# Shaping a nanobody against a DUF370 protein

The binder covers a mixed surface on its target, a DUF370 domain-containing protein from Bacillota. Helices, strands and loops meet there, placing aromatic and aliphatic side chains among glutamates and lysines.

The target sequence is: MFLHIGDDLVVREKDIIGIFDFETATLSKHTKKYLQDKEKKHMTLAISEQLPKAFVVIQRKKVSDSKVFFTLVSSLTLKKRAENNRLTE

The starting nanobody is: QLQLVESGGGLVQAGGSLRLSCTASGSYSIAGWFRQGPGKEREFVAYIFVSINLPYYADSVKGRFTISRDNAKNTLYLQMNSLKSEDTAVYYCAATPSGSDGSDVWGKGTRVTVSS

Folding the sequences together gives this model.
């Protein structure tokens, strides 16, 4: 099953490790360092025309490093989309 | 409603520096600078994520531009160094108000012209 995470980007739900709202999720030094490290490795993708609202962590099988996507879609909206996919299918 | 007022734009020689300011009337969770050059689409320049104080820059400005905040003045800054003619644009401040439904607020913009 696939989830639209904004900006025409679609990912497999099984590859999603987590969905995080920027306003609330990143209160610890560990999260800040994680995002900084991913940016240094070019493992982040940012939307170029509007402010991001959430980030989604993707881990594909047999790939050692995760990727982080910044999205315009709120974490609540993404979680609702994932729930609706399971209910409709 | 959150209001944003930009200032600091002007005419500058290539290689020069400018500092843009954006004063906000309320609190926000993320803010940043965007720009629109002549005949081009608007593009992001820099964001800052308030809860973790983490800046993020477009590749075209990394190493030359610095985003920062003064919390006491509720003011966002963009320090622009080593300016190039392609930096000529109207620069917009934008922010997502705290506790909002995610709708962004935009300033009116400030013009930066870089002459060769």

Every structure and outcome here reflects a computed view of the interface, with nothing measured at the bench. Numbering is sequential along each chain, without an antibody scheme, and residues belong to the binder unless assigned to the target. Each design is built on and compared with the best so far, the working design. At first this is the starting nanobody, which has no reliable placement on the target.

## I30F and L54N

Do I30F in CDR1 and L54N in CDR2, the first and second binding loops, weaken or strengthen the predicted association? They weaken it. Neither this design nor its parent docks convincingly, so contacts cannot tell us why. We keep the starting sequence.

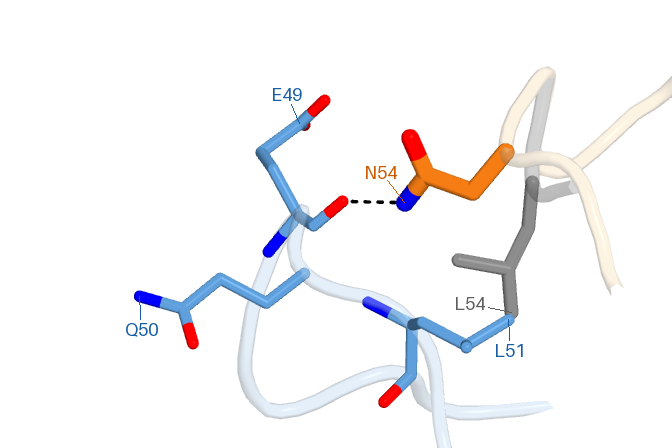
L54N near target Q50 and L51, with the old binder laid onto the new pose, the old side chain gray, the new one orange and target residues blue. In every panel, a dashed line is a polar contact in that particular model; the discussion ignores those that don't recur across predictions.

## I30Y and A94Y

Is modelled binding worse or better with I30Y and, at the base of CDR3, A94Y? Worse. Both mutations add aromatic bulk, but the placement remains too uncertain to explain the result, and neither is kept.

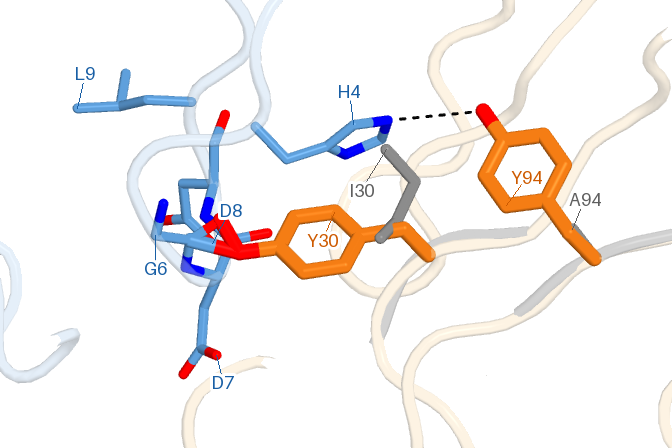
I30Y and A94Y near target H4, D7 and L9, with the old binder laid onto the new pose.

## S29T, F49I and L54S

Would you expect S29T in CDR1, with F49I and L54S in CDR2, to enhance affinity, reduce it or leave it alone? They are predicted to enhance it.

A credible pose appears, with T29 against target E23, I49 against target F22 and F70, and S54 beside target E39. Isoleucine plausibly suits the aromatic patch, and small hydroxyl side chains the glutamates, though this design cannot separate their effects. It becomes the working design.

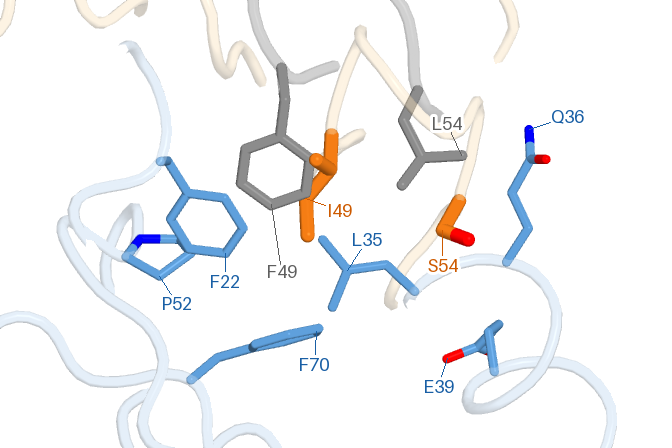
F49I and L54S with target F22, E39, P52 and F70.

## Y47W, I49R and D104S

If Y47W, I49R and D104S go in, is the modelled complex more or less stable? Far less stable.

In the working design, Y47 at the edge of CDR2 rests on target L51 and P52, I49 meets target F22 and F70, and D104 in CDR3 forms a salt bridge with target K53. The mutations enlarge the ring, bring charge to a nonpolar patch and remove the acid. Any of these could explain why the pose becomes unreliable, and all are dropped.

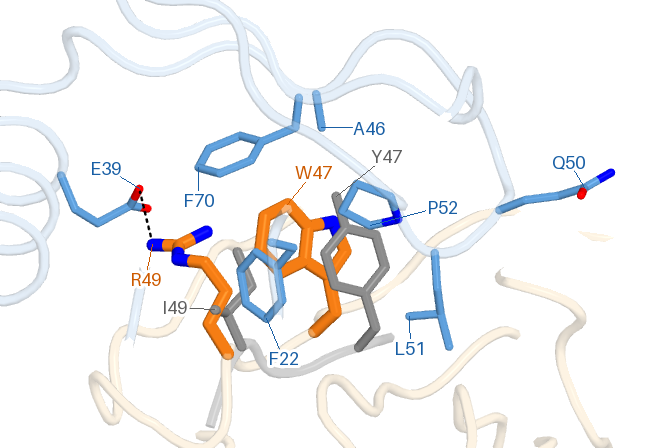
Y47W and I49R with target F22, L51, P52 and F70.

## S51A, T96V and G102N

Does S51A in CDR2, with T96V and G102N in CDR3, weaken or strengthen the computed association? It strengthens it, and we carry all three forward.

T96 only grazes target L51 and K53, whereas V96 settles against both, perhaps because a methyl suits leucine and the lysine stem better than a hydroxyl does. There are losses too. A51 keeps the serine's contact with target T26 but not target K32, and I52 gives up a backbone hydrogen bond to target Q36. The backbone bond from G102 to target K53 also goes, leaving N102 brushing target D21 and K53.

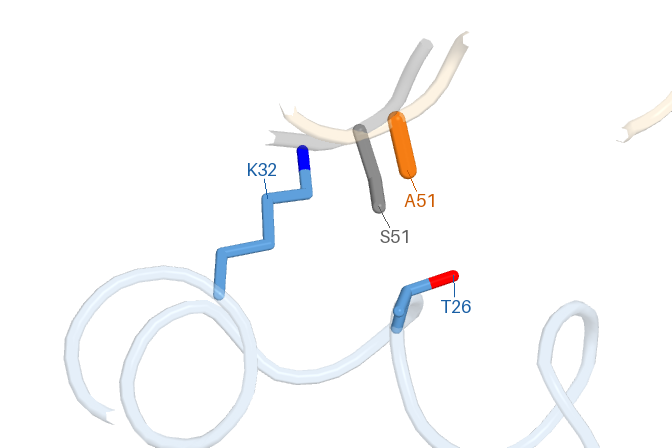
S51A with target T26 and K32.

## I30V, P55T and V96I

Is predicted binding worse or better with I30V, P55T and V96I? Neither; it is about the same.

V30 keeps the isoleucine's contacts with target L51 and P52 but misses target F22. I96 meets the same residues as V96, and position 55, late in CDR2, has no lasting contact either way. Target K53 gains a backbone hydrogen bond from N102 and loses its salt bridge with D104, changes that may offset each other. The working design stands.

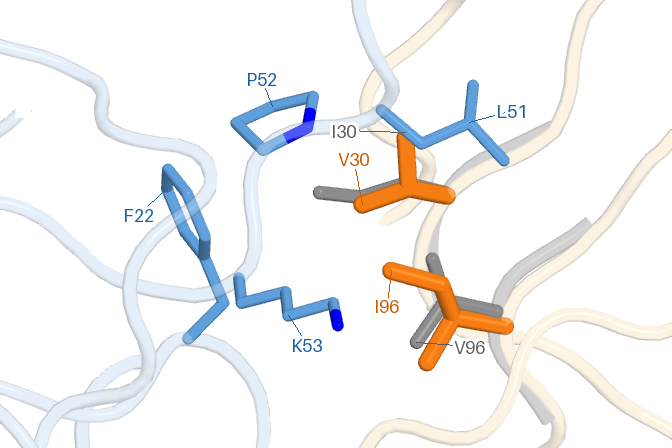
I30V and V96I with target F22, L51, P52 and K53.

## I30V and N102G

How would you class I30V with N102G: affinity-enhancing, reducing or neutral? Roughly neutral, by prediction. Valine again lets go of target F22 while holding target L51 and P52, and position 102 only skims target K53 as either asparagine or glycine. Neither mutation is adopted here.

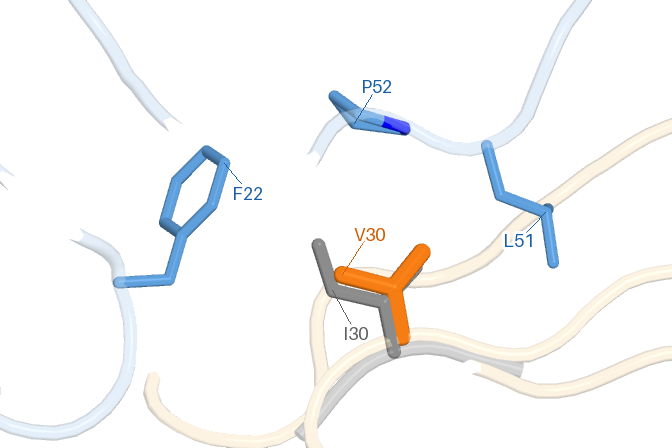
I30V with target F22, L51 and P52.

## Y56L and P97A

With Y56L just past CDR2 and P97A in CDR3, would the computed complex be more or less stable? More stable, so both join the working design.

Y56 hydrogen-bonds to target E39 and leans on target F70, while L56 makes only glancing contact with target A46. Position 97 has no consistent partner before or after. The contacts do not explain this gain.

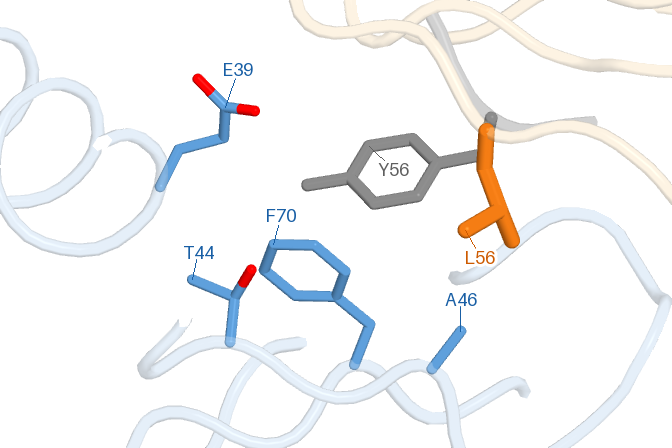
Y56L with target E39, A46 and F70.

## I52Y and D104Y

Do I52Y in CDR2 and D104Y weaken or strengthen the modelled association? They weaken it greatly, and both are discarded.

I52 lies along a target helix at K32, L35 and Q36, and D104 pairs with target K53. Tyrosine may be too bulky for the first site and cannot supply the charge at the second. No dependable pose remains.

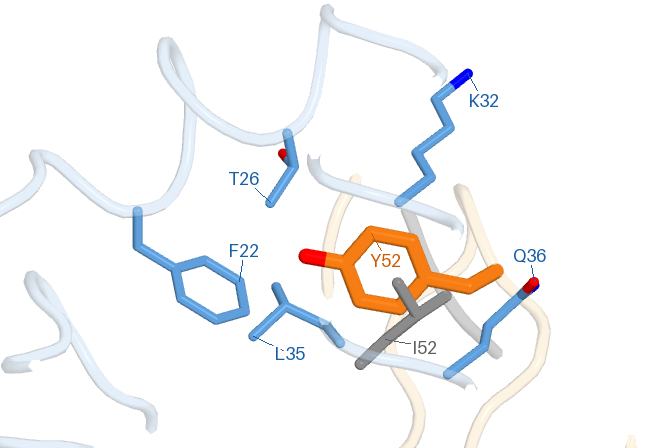
I52Y with target K32, L35 and Q36.

## A95N and N102S

Is computed binding worse or better with A95N and N102S, both in CDR3? Much worse.

Beforehand, A95 lightly touches target L51 and N102 rests on target K53; neither replacement holds a contact. The binder shifts, I30 leaves target F22, and target K53 loses both V96 and the D104 salt bridge. This suggests that the CDR3 contacts depend on one another. We keep the working design.

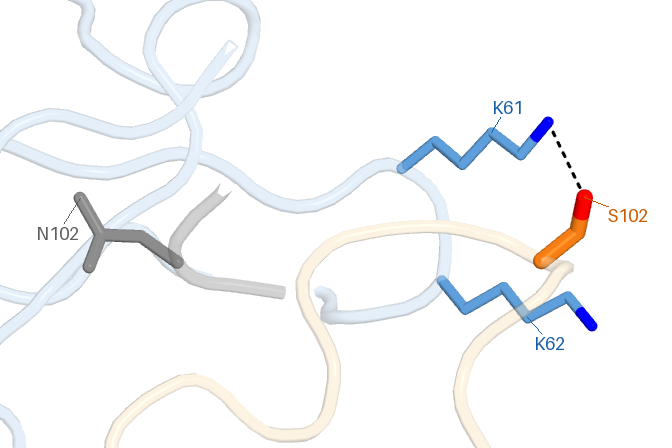
N102S near target K61 and K62, with the old binder laid onto the new pose.

## I49L and G99E

Is the pairing of I49L with G99E in CDR3 affinity-enhancing, reducing or neutral? Strongly reducing, in the prediction, so it is left behind.

I49 sits against target F22 and F70, and G99 makes a backbone hydrogen bond to target E23, but the new design cannot be placed with confidence. Leucine branches differently from isoleucine, while glutamate restricts the backbone and brings acid near acid. Either could be responsible.

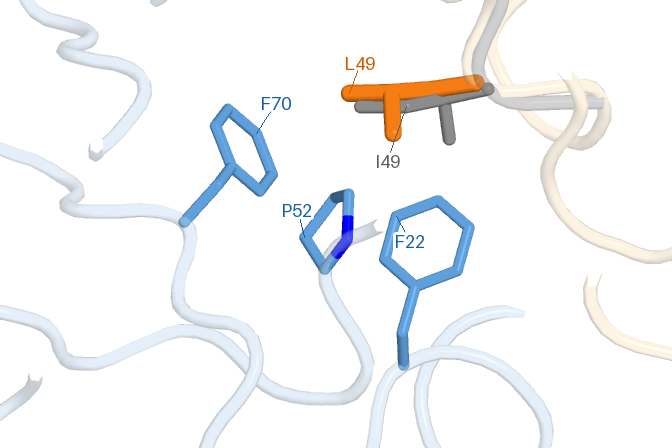
I49L with target F22, P52 and F70.

## G99Y and N102E

If G99Y and N102E enter the binder, is the predicted complex more or less stable? Much less stable.

The G99 bond to target E23 and the N102 contact with target K53 give way to an uncertain pose. Glutamate beside lysine might look attractive, but target D21 is also near, and tyrosine may not fit where glycine does. Neither mutation is retained.

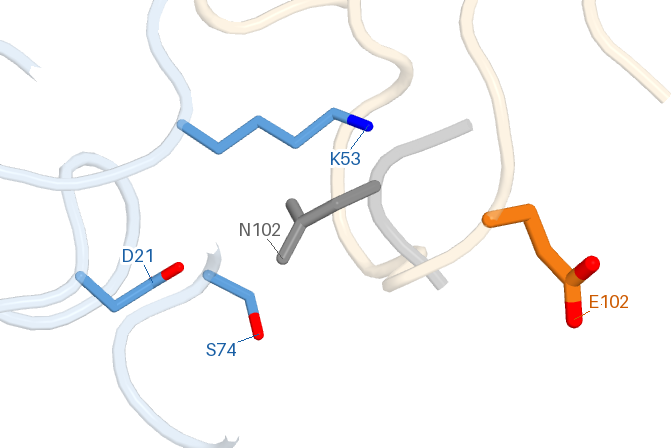
N102E with target D21, K53 and S74.

## I30M, A31R and I49T

Do I30M, A31R and I49T weaken or strengthen the expected association? They weaken it sharply, and the working design stays.

I30 covers target F22, L51 and P52, its CDR1 neighbour A31 just reaches target L51, and I49 meets target F22 and F70. The new design has no trustworthy pose, possibly because a long charged side chain and a smaller polar one suit this oily surface poorly.

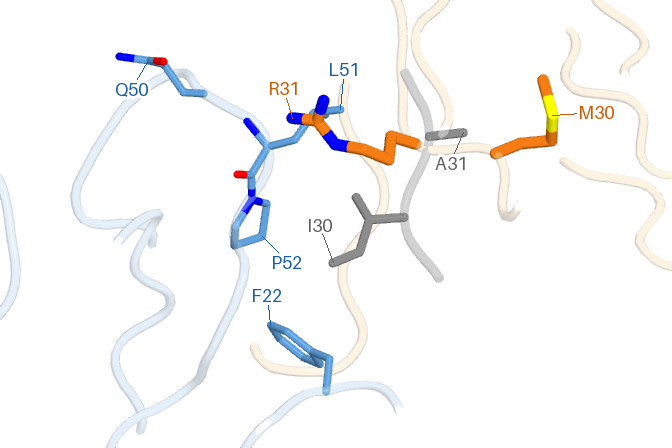
I30M and A31R near target F22, L51 and P52, with the variant laid onto the earlier design's pose.

## I30V

Is modelled binding worse or better with I30V alone? Better, and V30 enters the working design.

The shorter side chain gives up target F22 and keeps target L51 and P52, while N102 gains a backbone hydrogen bond to target K53. Perhaps trimming CDR1 lets CDR3 settle. The earlier, neutral designs with I30V carry other mutations and lack Y56L and P97A, so the benefit appears to depend on context.

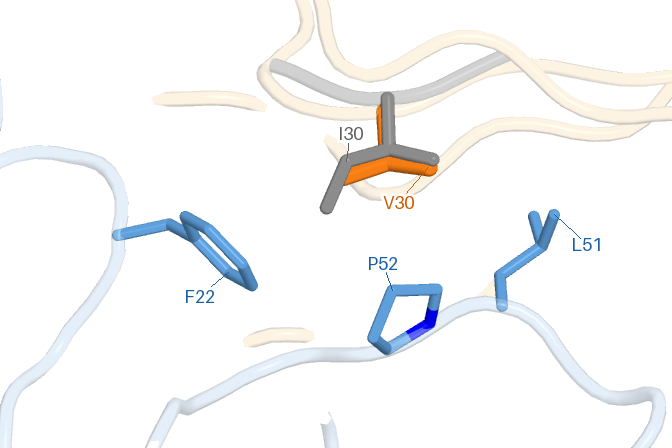
I30V beside target F22, L51 and P52.

## I52H, A95Y and G99R

Where do I52H, A95Y and G99R together fall: affinity-enhancing, reducing or neutral? They reduce predicted affinity by a wide margin.

I52 on the target helix, A95 near target L51 and G99 at target E23 all give way to rings or long side chains, and the placement becomes unreliable. Arginine could in principle pair with target E23, but crowding may outweigh any attraction. None is kept.

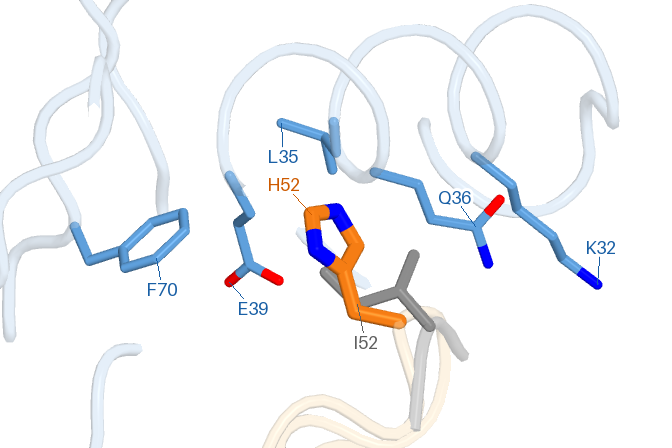
I52H near target K32, L35 and Q36, with the variant laid onto the earlier design's pose.

## Y47W, I52Y and G99D

Would Y47W, I52Y and G99D make the modelled complex more or less stable? Far less stable, so we set them aside.

In a shifted pose, W47 adds target F70 to the tyrosine's contacts with target L51 and P52, and V30 reaches target F22. However, Y52 retains target L35 without target K32 and Q36, D99 loses the glycine's bond to target E23, and V96 leaves target K53. The added nonpolar contacts apparently cannot make up for these losses.

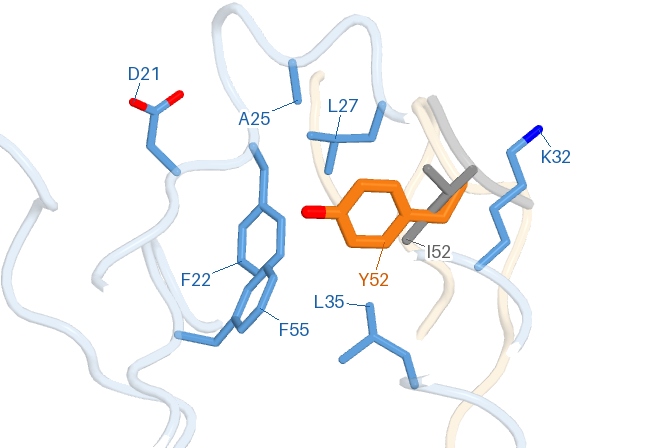
I52Y near target F22, K32 and L35, with the old binder laid onto the new pose.

## S54L

Does S54L weaken or strengthen the predicted association? It weakens it, and S54 stays.

Serine hydrogen-bonds to target E39, whereas leucine presses against target E39 and F70 with no hydroxyl to offer. Because this mutation comes alone, we can reasonably infer that the short side chain and its hydrogen bond are worth more here than extra nonpolar contact.

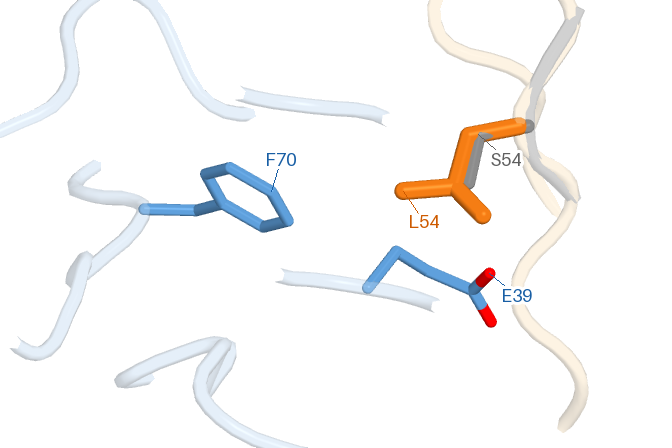
S54L with target E39 and F70.

## P55T and S98N

Is computed binding worse or better with P55T and, in CDR3, S98N? Better, and both are carried forward.

S98 scarcely reaches target E23, while the longer N98 lies against it, a polar amide beside an acid. Position 55 still has no regular partner. The closer contact is a plausible cause, but replacing proline could also alter the backbone, so neither mutation gets sole credit.

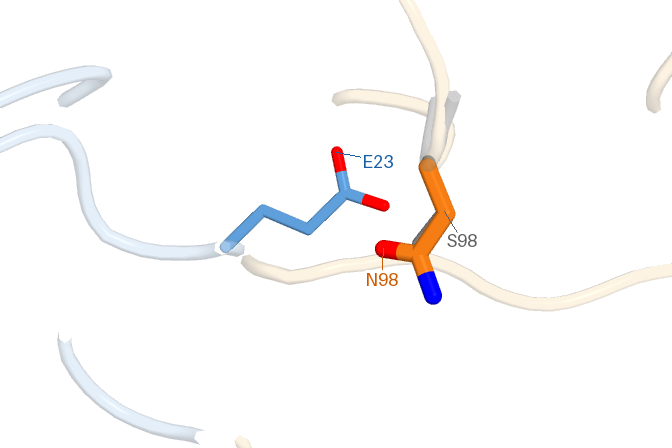
S98N with target E23.

## The resulting design

The best design overall carries S29T, I30V, F49I, S51A, L54S, P55T, Y56L, T96V, P97A, S98N and G102N. It is predicted to bind far better than the start, with a confidently modelled interface.

Its sequence is: QLQLVESGGGLVQAGGSLRLSCTASGSYTVAGWFRQGPGKEREFVAYIIVAINSTLYADSVKGRFTISRDNAKNTLYLQMNSLKSEDTAVYYCAAVANGSDNSDVWGKGTRVTVSS

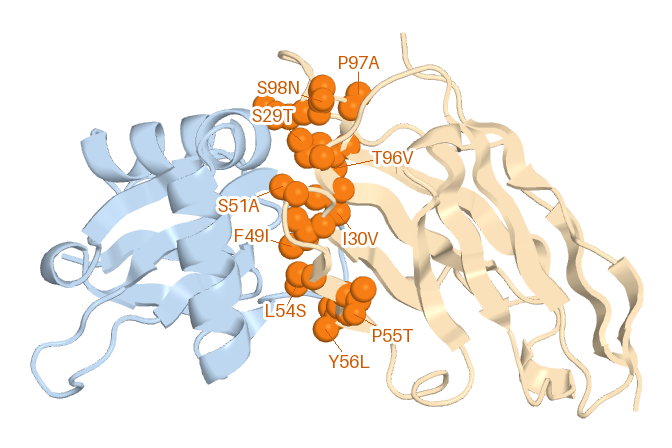
The whole final complex, with the target pale blue, the binder pale orange and side chains that differ from the start as orange spheres.

What, then, does this target want? The predictions favor a nonpolar centre built largely from compact side chains: V30 on target L51 and P52, I49 on target F22, P52 and F70, and V96 on target L51 and K53. Y47 and framework residues F34 and F44 cover the target loop from E49 to P52, with L56 beside target A46 and E49. On the helical side, A51 meets target T26 and K32, and I52 meets target K32, L35 and Q36.

Around that centre, they favor specific polar partners: the S54 hydroxyl for target E39, T29, N98 and the G99 backbone for target E23, and N102 with the acidic D104 for target K53.

They disfavor leucine at 54. Designs that replace I49, G99 or D104, put a ring at 52 or enlarge A95 also fare much worse, although those mutations always come with others, so their individual costs remain uncertain.